# Minibinder variants against a bacterial PaaI family thioesterase

Target thioesterase: MNRIVDAIPYARFLGVEVERSDGVLECILPFRQEIVGNPALPAVHGGVLGAFLELTALLRLIDDSGSVRVPKPITFGVDYLRSAGPSTTRARAEIFKLGRRIANVRVVAWQDDRNRPVVAGNGKFLLS

Starting minibinder, 79 residues: SRVKRLLNALRLLVDYMQAVLEEGGDAQSPMFRHAFSLARYFIARLEAEARDGESRRRLARYREAFAAIEARTAEILSQ

Co-folded model of the target and the binder:
Amino acid sequence: MNRIVDAIPYARFLGVEVERSDGVLECILPFRQEIVGNPALPAVHGGVLGAFLELTALLRLIDDSGSVRVPKPITFGVDYLRSAGPSTTRARAEIFKLGRRIANVRVVAWQDDRNRPVVAGNGKFLLS
Amino acid sequence: SRVKRLLNALRLLVDYMQAVLEEGGDAQSPMFRHAFSLARYFIARLEAEARDGESRRRLARYREAFAAIEARTAEILSQ
Repeated sequence: MNRIVDAIPYARFLGVEVERSDGVLECILPFRQEIVGNPALPAVHGGVLGAFLELTALLRLIDDSGSVRVPKPITFGVDYLRSAGPSTTRARAEIFKLGRRIANVRVVAWQDDRNRPVVAGNGKFLLS
Repeated sequence: SRVKRLLNALRLLVDYMQAVLEEGGDAQSPMFRHAFSLARYFIARLEAEARDGESRRRLARYREAFAAIEARTAEILSQ
């Protein structure tokens, strides 16, 4: 996994890292209070969590296509499932429909337990 | 310096949002909405903290650019 994060400057701003685990792309959002923290609670900011899910979907699509073109979001919805404490958040995306021009992506994010996600999202993206 | 880092971050947020709007991207996406909120927050912090002439000129430029983003976003959402 080399430089797909460079295709999206916003990912680098948030400090998002990518790695490959068992061949699956996994995005990592380290906790930094000033950038990703909720100013009122010891937690990751809810807006950041939504942005992280959308970003994870974009990086997954870029990785899948092998292109540096960034897909355009058509729609993206977020479900907030559990409180996200002030710790590293991880996410994975699944492309569950891949057409010529439109992809449907499902994303989940978790902190300490992959079986207890903190947020989930679904989106449609224009590929070209 | 802290002010310089905030200015660099603000520039990146403004550039991102301008690109989204120029390309017809979704200004209601979670990424855009978060960038919008964060830019507003950084501008408020820079208003309080930037004192030297160069920093104030950069802030004025980014405030003007963000005002245009606000106007364009409001126009899109009103349709």

The site combined a largely hydrophobic helical surface, including target P9, Y10, F13 and the stretch from G47 to L58, with strand residues such as K72, P73 and F76. The binder met it with helices 1 and 2 and the loop between them. All structures and binding changes described here were computed, and none was measured in the lab.

Each variant carried one edit to the parent, meaning the best design at that point. Only edits that improved on the parent were carried forward.

## The loop and its flanking helices

When E23V was introduced into binder helix 1, predicted binding was weakened. E23 had rested against target K72, and the variant could not be placed reliably on the target. Valine may have cost a favorable charge near the lysine, and it also suits a helix less well.

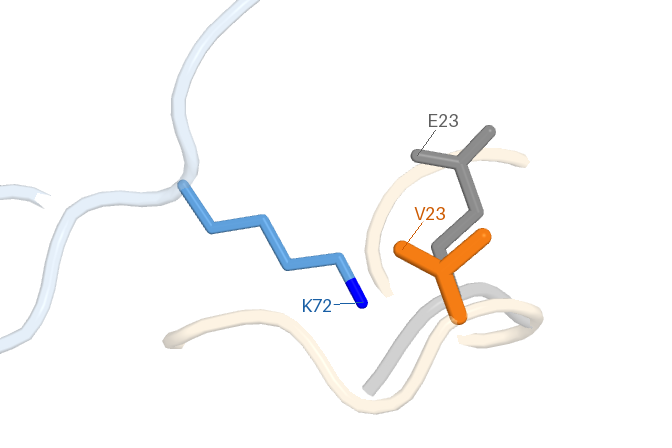
E23V laid onto the parent's pose beside target K72, with the old side chain in gray, the new one in orange and the target's residues in blue. Dashes in these pictures mark polar contacts in a single prediction; the text counts only contacts that most of the models share.

Swapped into the binder's loop, S29D impaired modelled binding. The serine had made a hydrogen bond to target E54. No dependable pose emerged for the variant, but aspartate would probably have set one negative charge against another.

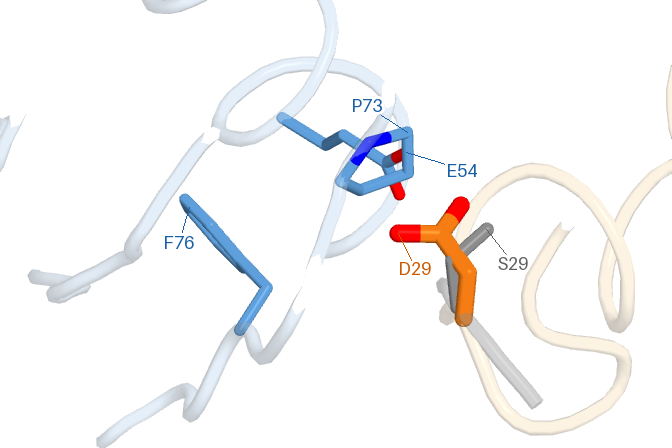
S29D laid onto the parent's pose, with target E54, P73 and F76.

The H34Y variant, in binder helix 2, was set against the parent, and its predicted binding was inferior. H34 had hydrogen-bonded to target Y10 while lying against G47 and V48. The variant's placement was uncertain, but the longer tyrosine may have fitted poorly so close to the target's backbone.

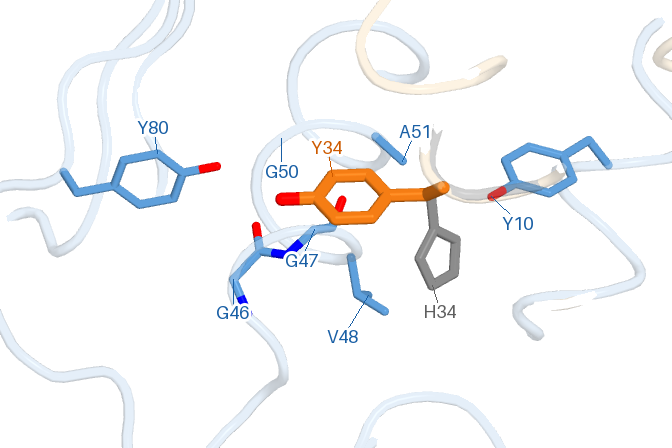
H34Y overlaid on the parent's pose, near target Y10, G47, V48 and A51.

## Helix 3 and the target-facing side of helix 2

For the S78N variant, the computed strength of binding grew, and it became the parent. Neither residue at this position in binder helix 3 kept a consistent contact with the target, so the contacts did not explain the gain.

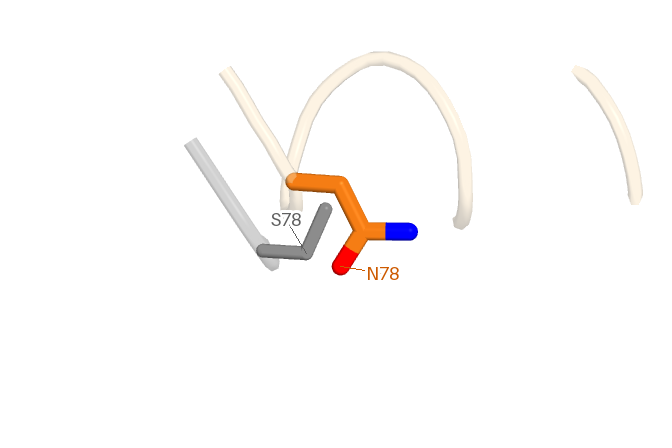
S78N, with no target residue near enough to draw.

When H34W was introduced, predicted binding was greatly weakened. In this parent, binder H34 had its hydrogen bond to target Y10 and also touched V44, G47, V48 and A51. The variant had no reliable pose. As with tyrosine, a larger ring probably could not fit while preserving that bond.

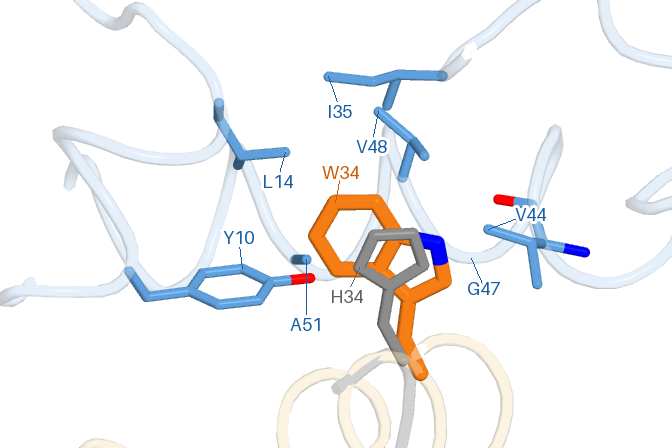
H34W laid onto the parent's pose, among target Y10, V44, G47, V48 and A51.

Swapped into binder helix 2, L38M boosted modelled binding and was kept. Both leucine and methionine lay against target F13. Elsewhere, binder L12 gained a contact with target R12, and binder H34 lost its contact with target A51. The flexible, unbranched methionine may have let the helices settle better around the phenyl ring.

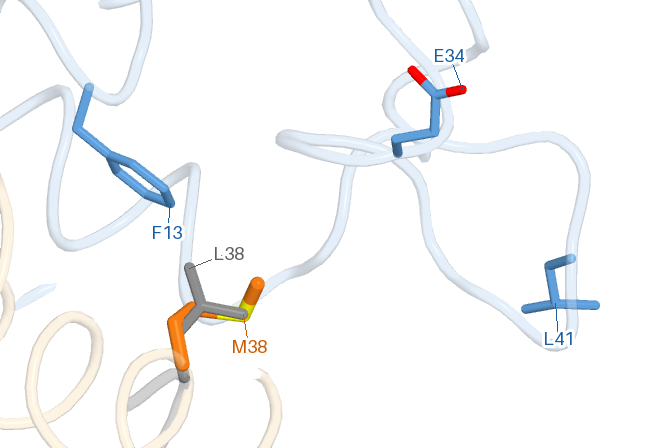
L38M with target F13, E34 and L41.

The M31Y variant was compared with the new parent, and its predicted binding was far inferior. Near the start of binder helix 2, M31 had nestled among target Y10, A51, E54, L55 and L58, with a backbone hydrogen bond to E54. The variant gave no trustworthy pose, and a rigid ring with a hydroxyl was plausibly too bulky for this pocket.

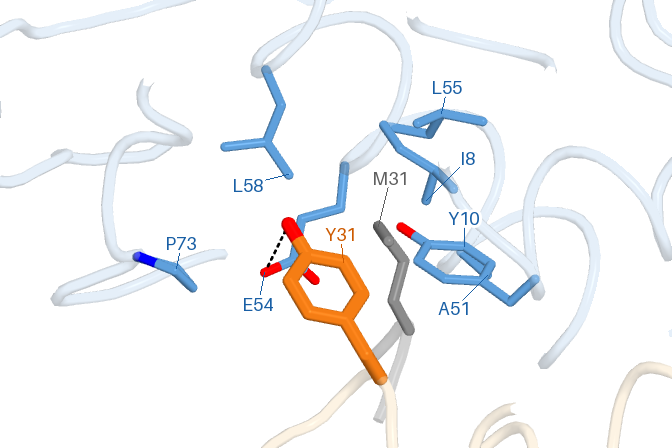
M31Y with target Y10, A51, E54, L55 and L58.

For H34W, tried again with M38 now in the binder, the computed strength of binding shrank sharply. H34 had still bonded to target Y10 and touched G47 and V48, while the variant again lacked a settled placement. The edit one helical turn away had apparently made no room for tryptophan.

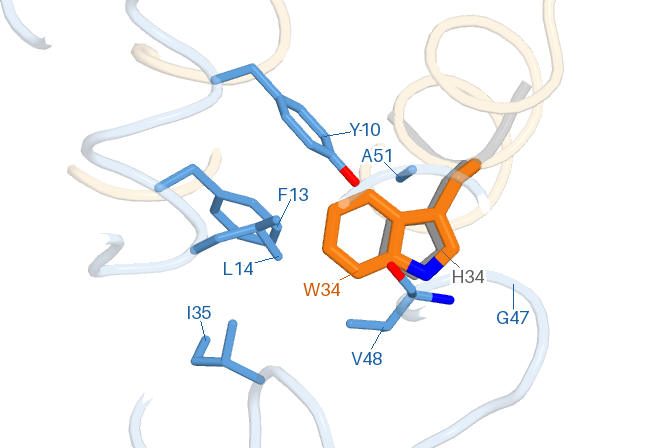
H34W overlaid on the parent's pose, with target Y10, F13, G47 and V48.

When Y41R was introduced farther along binder helix 2, predicted binding was essentially unchanged, and the parent stayed. Neither side chain engaged the target consistently, which probably explained why a new charge mattered so little.

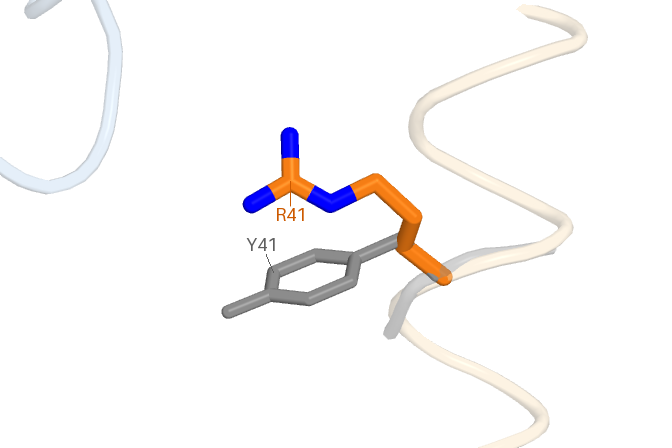
Y41R, with no target residue within drawing distance.

Swapped into the parent, M31N severely impaired modelled binding. Methionine had reached target Y10, L55 and L58, whereas the variant could not be positioned with confidence. The short, polar asparagine would likely have left that hydrophobic pocket underfilled.

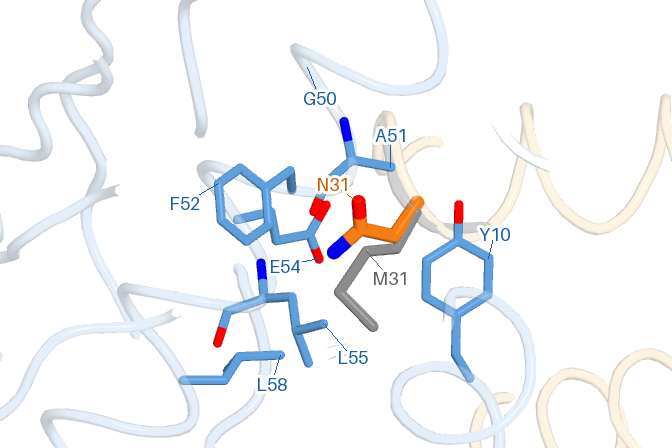
M31N laid onto the parent's pose, near target Y10, A51, E54, L55 and L58.

The M31I variant was set against the same parent, and its predicted binding was far inferior. No reliable pose showed whether any of methionine's pocket contacts survived. Isoleucine is hydrophobic and similar in volume but branches next to the backbone, which suggested that shape and reach mattered too.

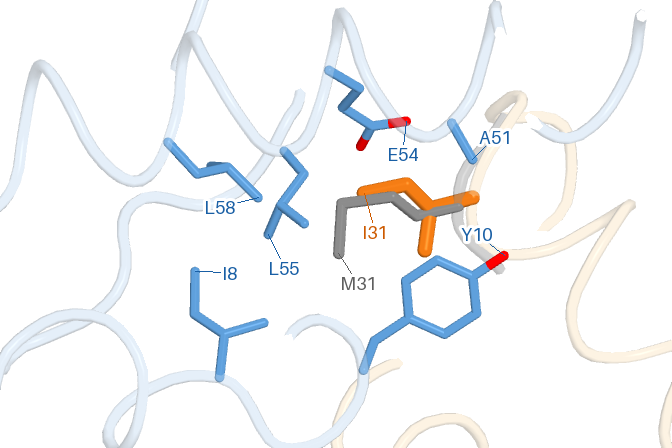
M31I with target I8, Y10, A51, E54, L55 and L58.

## Helix 1 and the start of helix 2

For the D15L variant, the computed strength of binding grew, and the edit was carried forward. In binder helix 1, both residues leaned on target P9, whose nonpolar ring probably suited leucine better than a carboxylate. Binder R45 also gained a salt bridge to target E34, while binder S29 lost touch with target P73, so the benefit may not have been purely local.

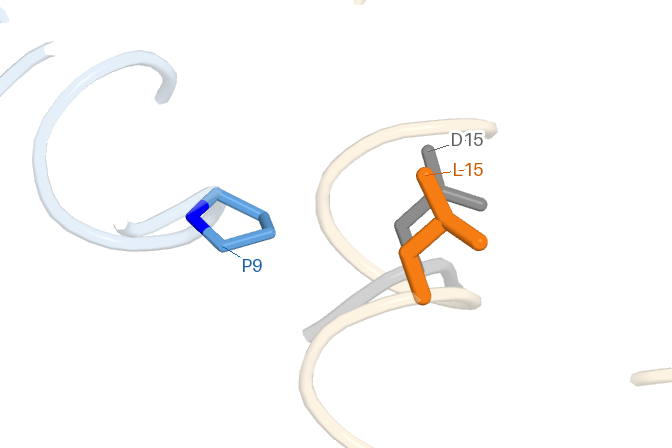
D15L beside target P9.

When P30I was introduced at the start of binder helix 2, predicted binding was improved, giving a new parent. Proline had touched target G50 and F76. Isoleucine kept both, added A51 and E54, and made a backbone hydrogen bond to E54. Wider packing and the backbone NH that proline lacks could both have helped.

Elsewhere, binder S29 lost its hydrogen bond to target E54 and regained contact with P73. The salt bridge to target E34 passed from binder R45 to binder R5.

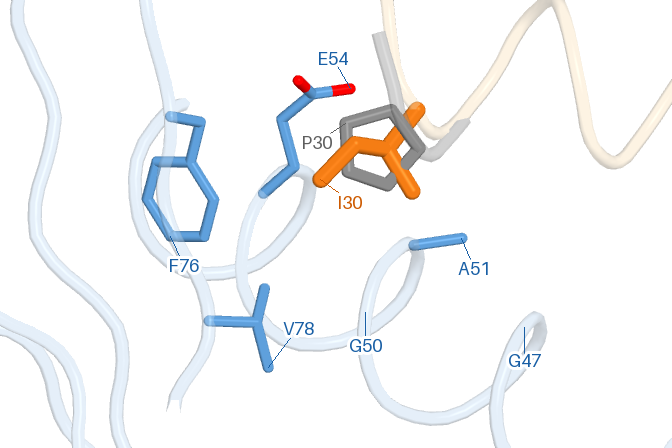
P30I with target G50, A51, E54 and F76.

Swapped into this parent, M31F greatly impaired modelled binding. Methionine had still occupied the pocket between target Y10, A51, L55 and L58, and the variant had no convincing pose. Since phenylalanine fared badly as tyrosine had, the ring seemed a likelier problem than the hydroxyl.

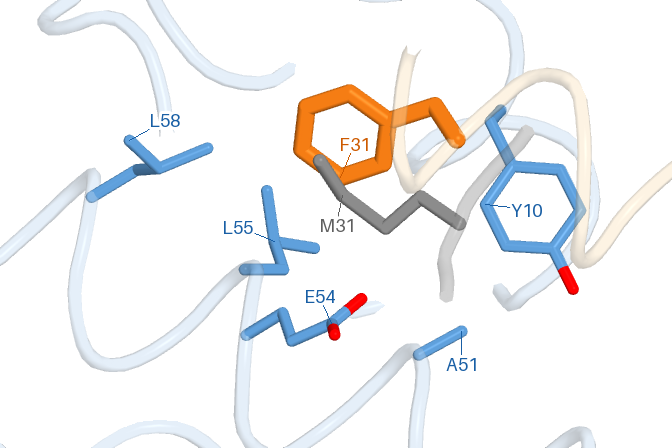
M31F with target Y10, A51, E54, L55 and L58.

## The target strand and the neighboring pocket

The E23D variant was set against the parent, and its predicted binding was about the same, so binder E23 stayed. Both acids only grazed target K72. Together with the valine result on an earlier parent, this suggested that charge or polarity mattered more here than length.

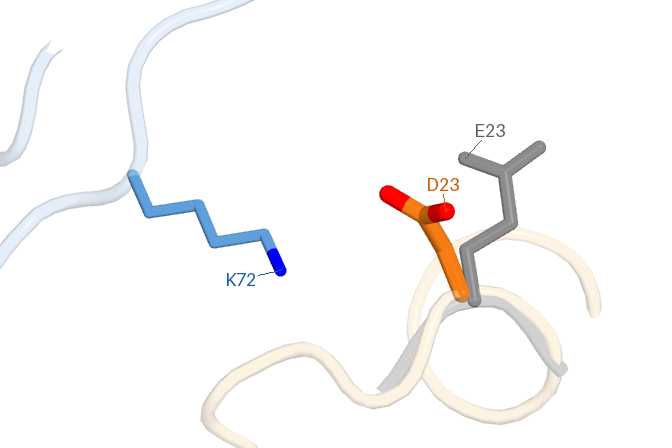
E23D beside target K72.

For the M31K variant, the computed strength of binding shrank steeply. Methionine's contacts in the pocket gave way to an uncertain pose. Lysine is also long and unbranched, but burying its charge near target L55 and L58 was probably too costly, even with E54 close by.

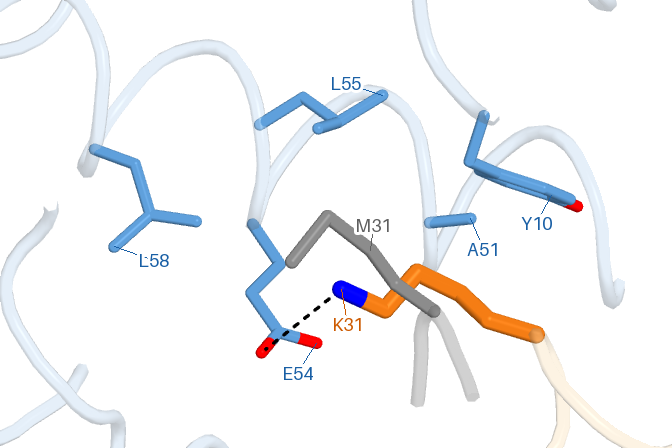
M31K with target Y10, A51, E54, L55 and L58.

When D26N was introduced into the binder's loop, predicted binding was improved, and the edit was kept. Aspartate had only brushed target P73, whereas asparagine hydrogen-bonded to the backbone of P73 and I74. An amide can donate hydrogen bonds as well as accept them, which likely made it the better partner for this strand.

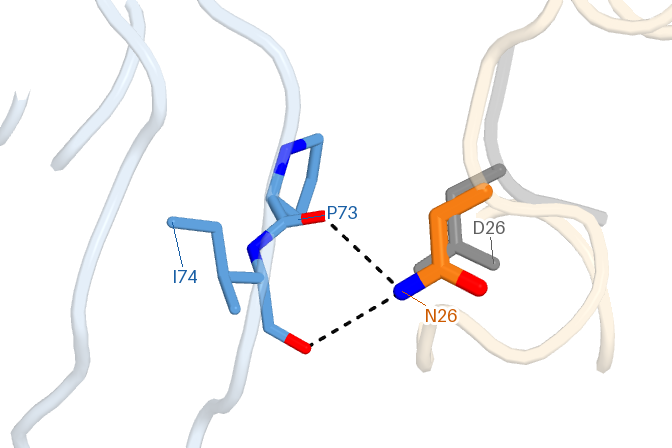
D26N with target P73 and I74.

## The interface as a whole

The best design carried D15L, D26N, P30I, L38M and S78N. Its predicted binding was far better than that of the start, and its interface was modelled with confidence.

Best design: SRVKRLLNALRLLVLYMQAVLEEGGNAQSIMFRHAFSMARYFIARLEAEARDGESRRRLARYREAFAAIEARTAEILNQ

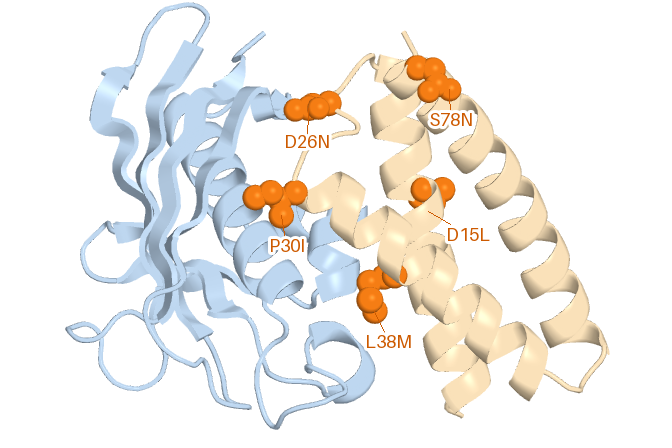
The whole final complex, with the target in pale blue, the binder in pale orange and the side chains that differ from the start as orange spheres.

The predictions favored an interface centered on binder helix 2. They called for a flexible, nonpolar methionine at position 31 in the pocket of target Y10, A51, L55 and L58, and a compact histidine at 34 bonded to target Y10. Isoleucine was preferred to proline at 30, against target G50, E54 and F76, and methionine to leucine at 38, against target F13.

Around this core, the predictions favored hydrophobic cover for target P9, Y10 and F13. Binder L15 contributed, as did A9, L12, L13, Y16, A35 and F42, which were never varied. Along the target strand they favored polar residues, with an amide at binder position 26 and either acid at 23. They also preferred asparagine at 78, for no reason visible in the contacts.

The choices to avoid, by these predictions, were aromatic, beta-branched, polar or charged replacements for binder M31, larger rings at 34, valine at 23, and aspartate at 29 beside target E54.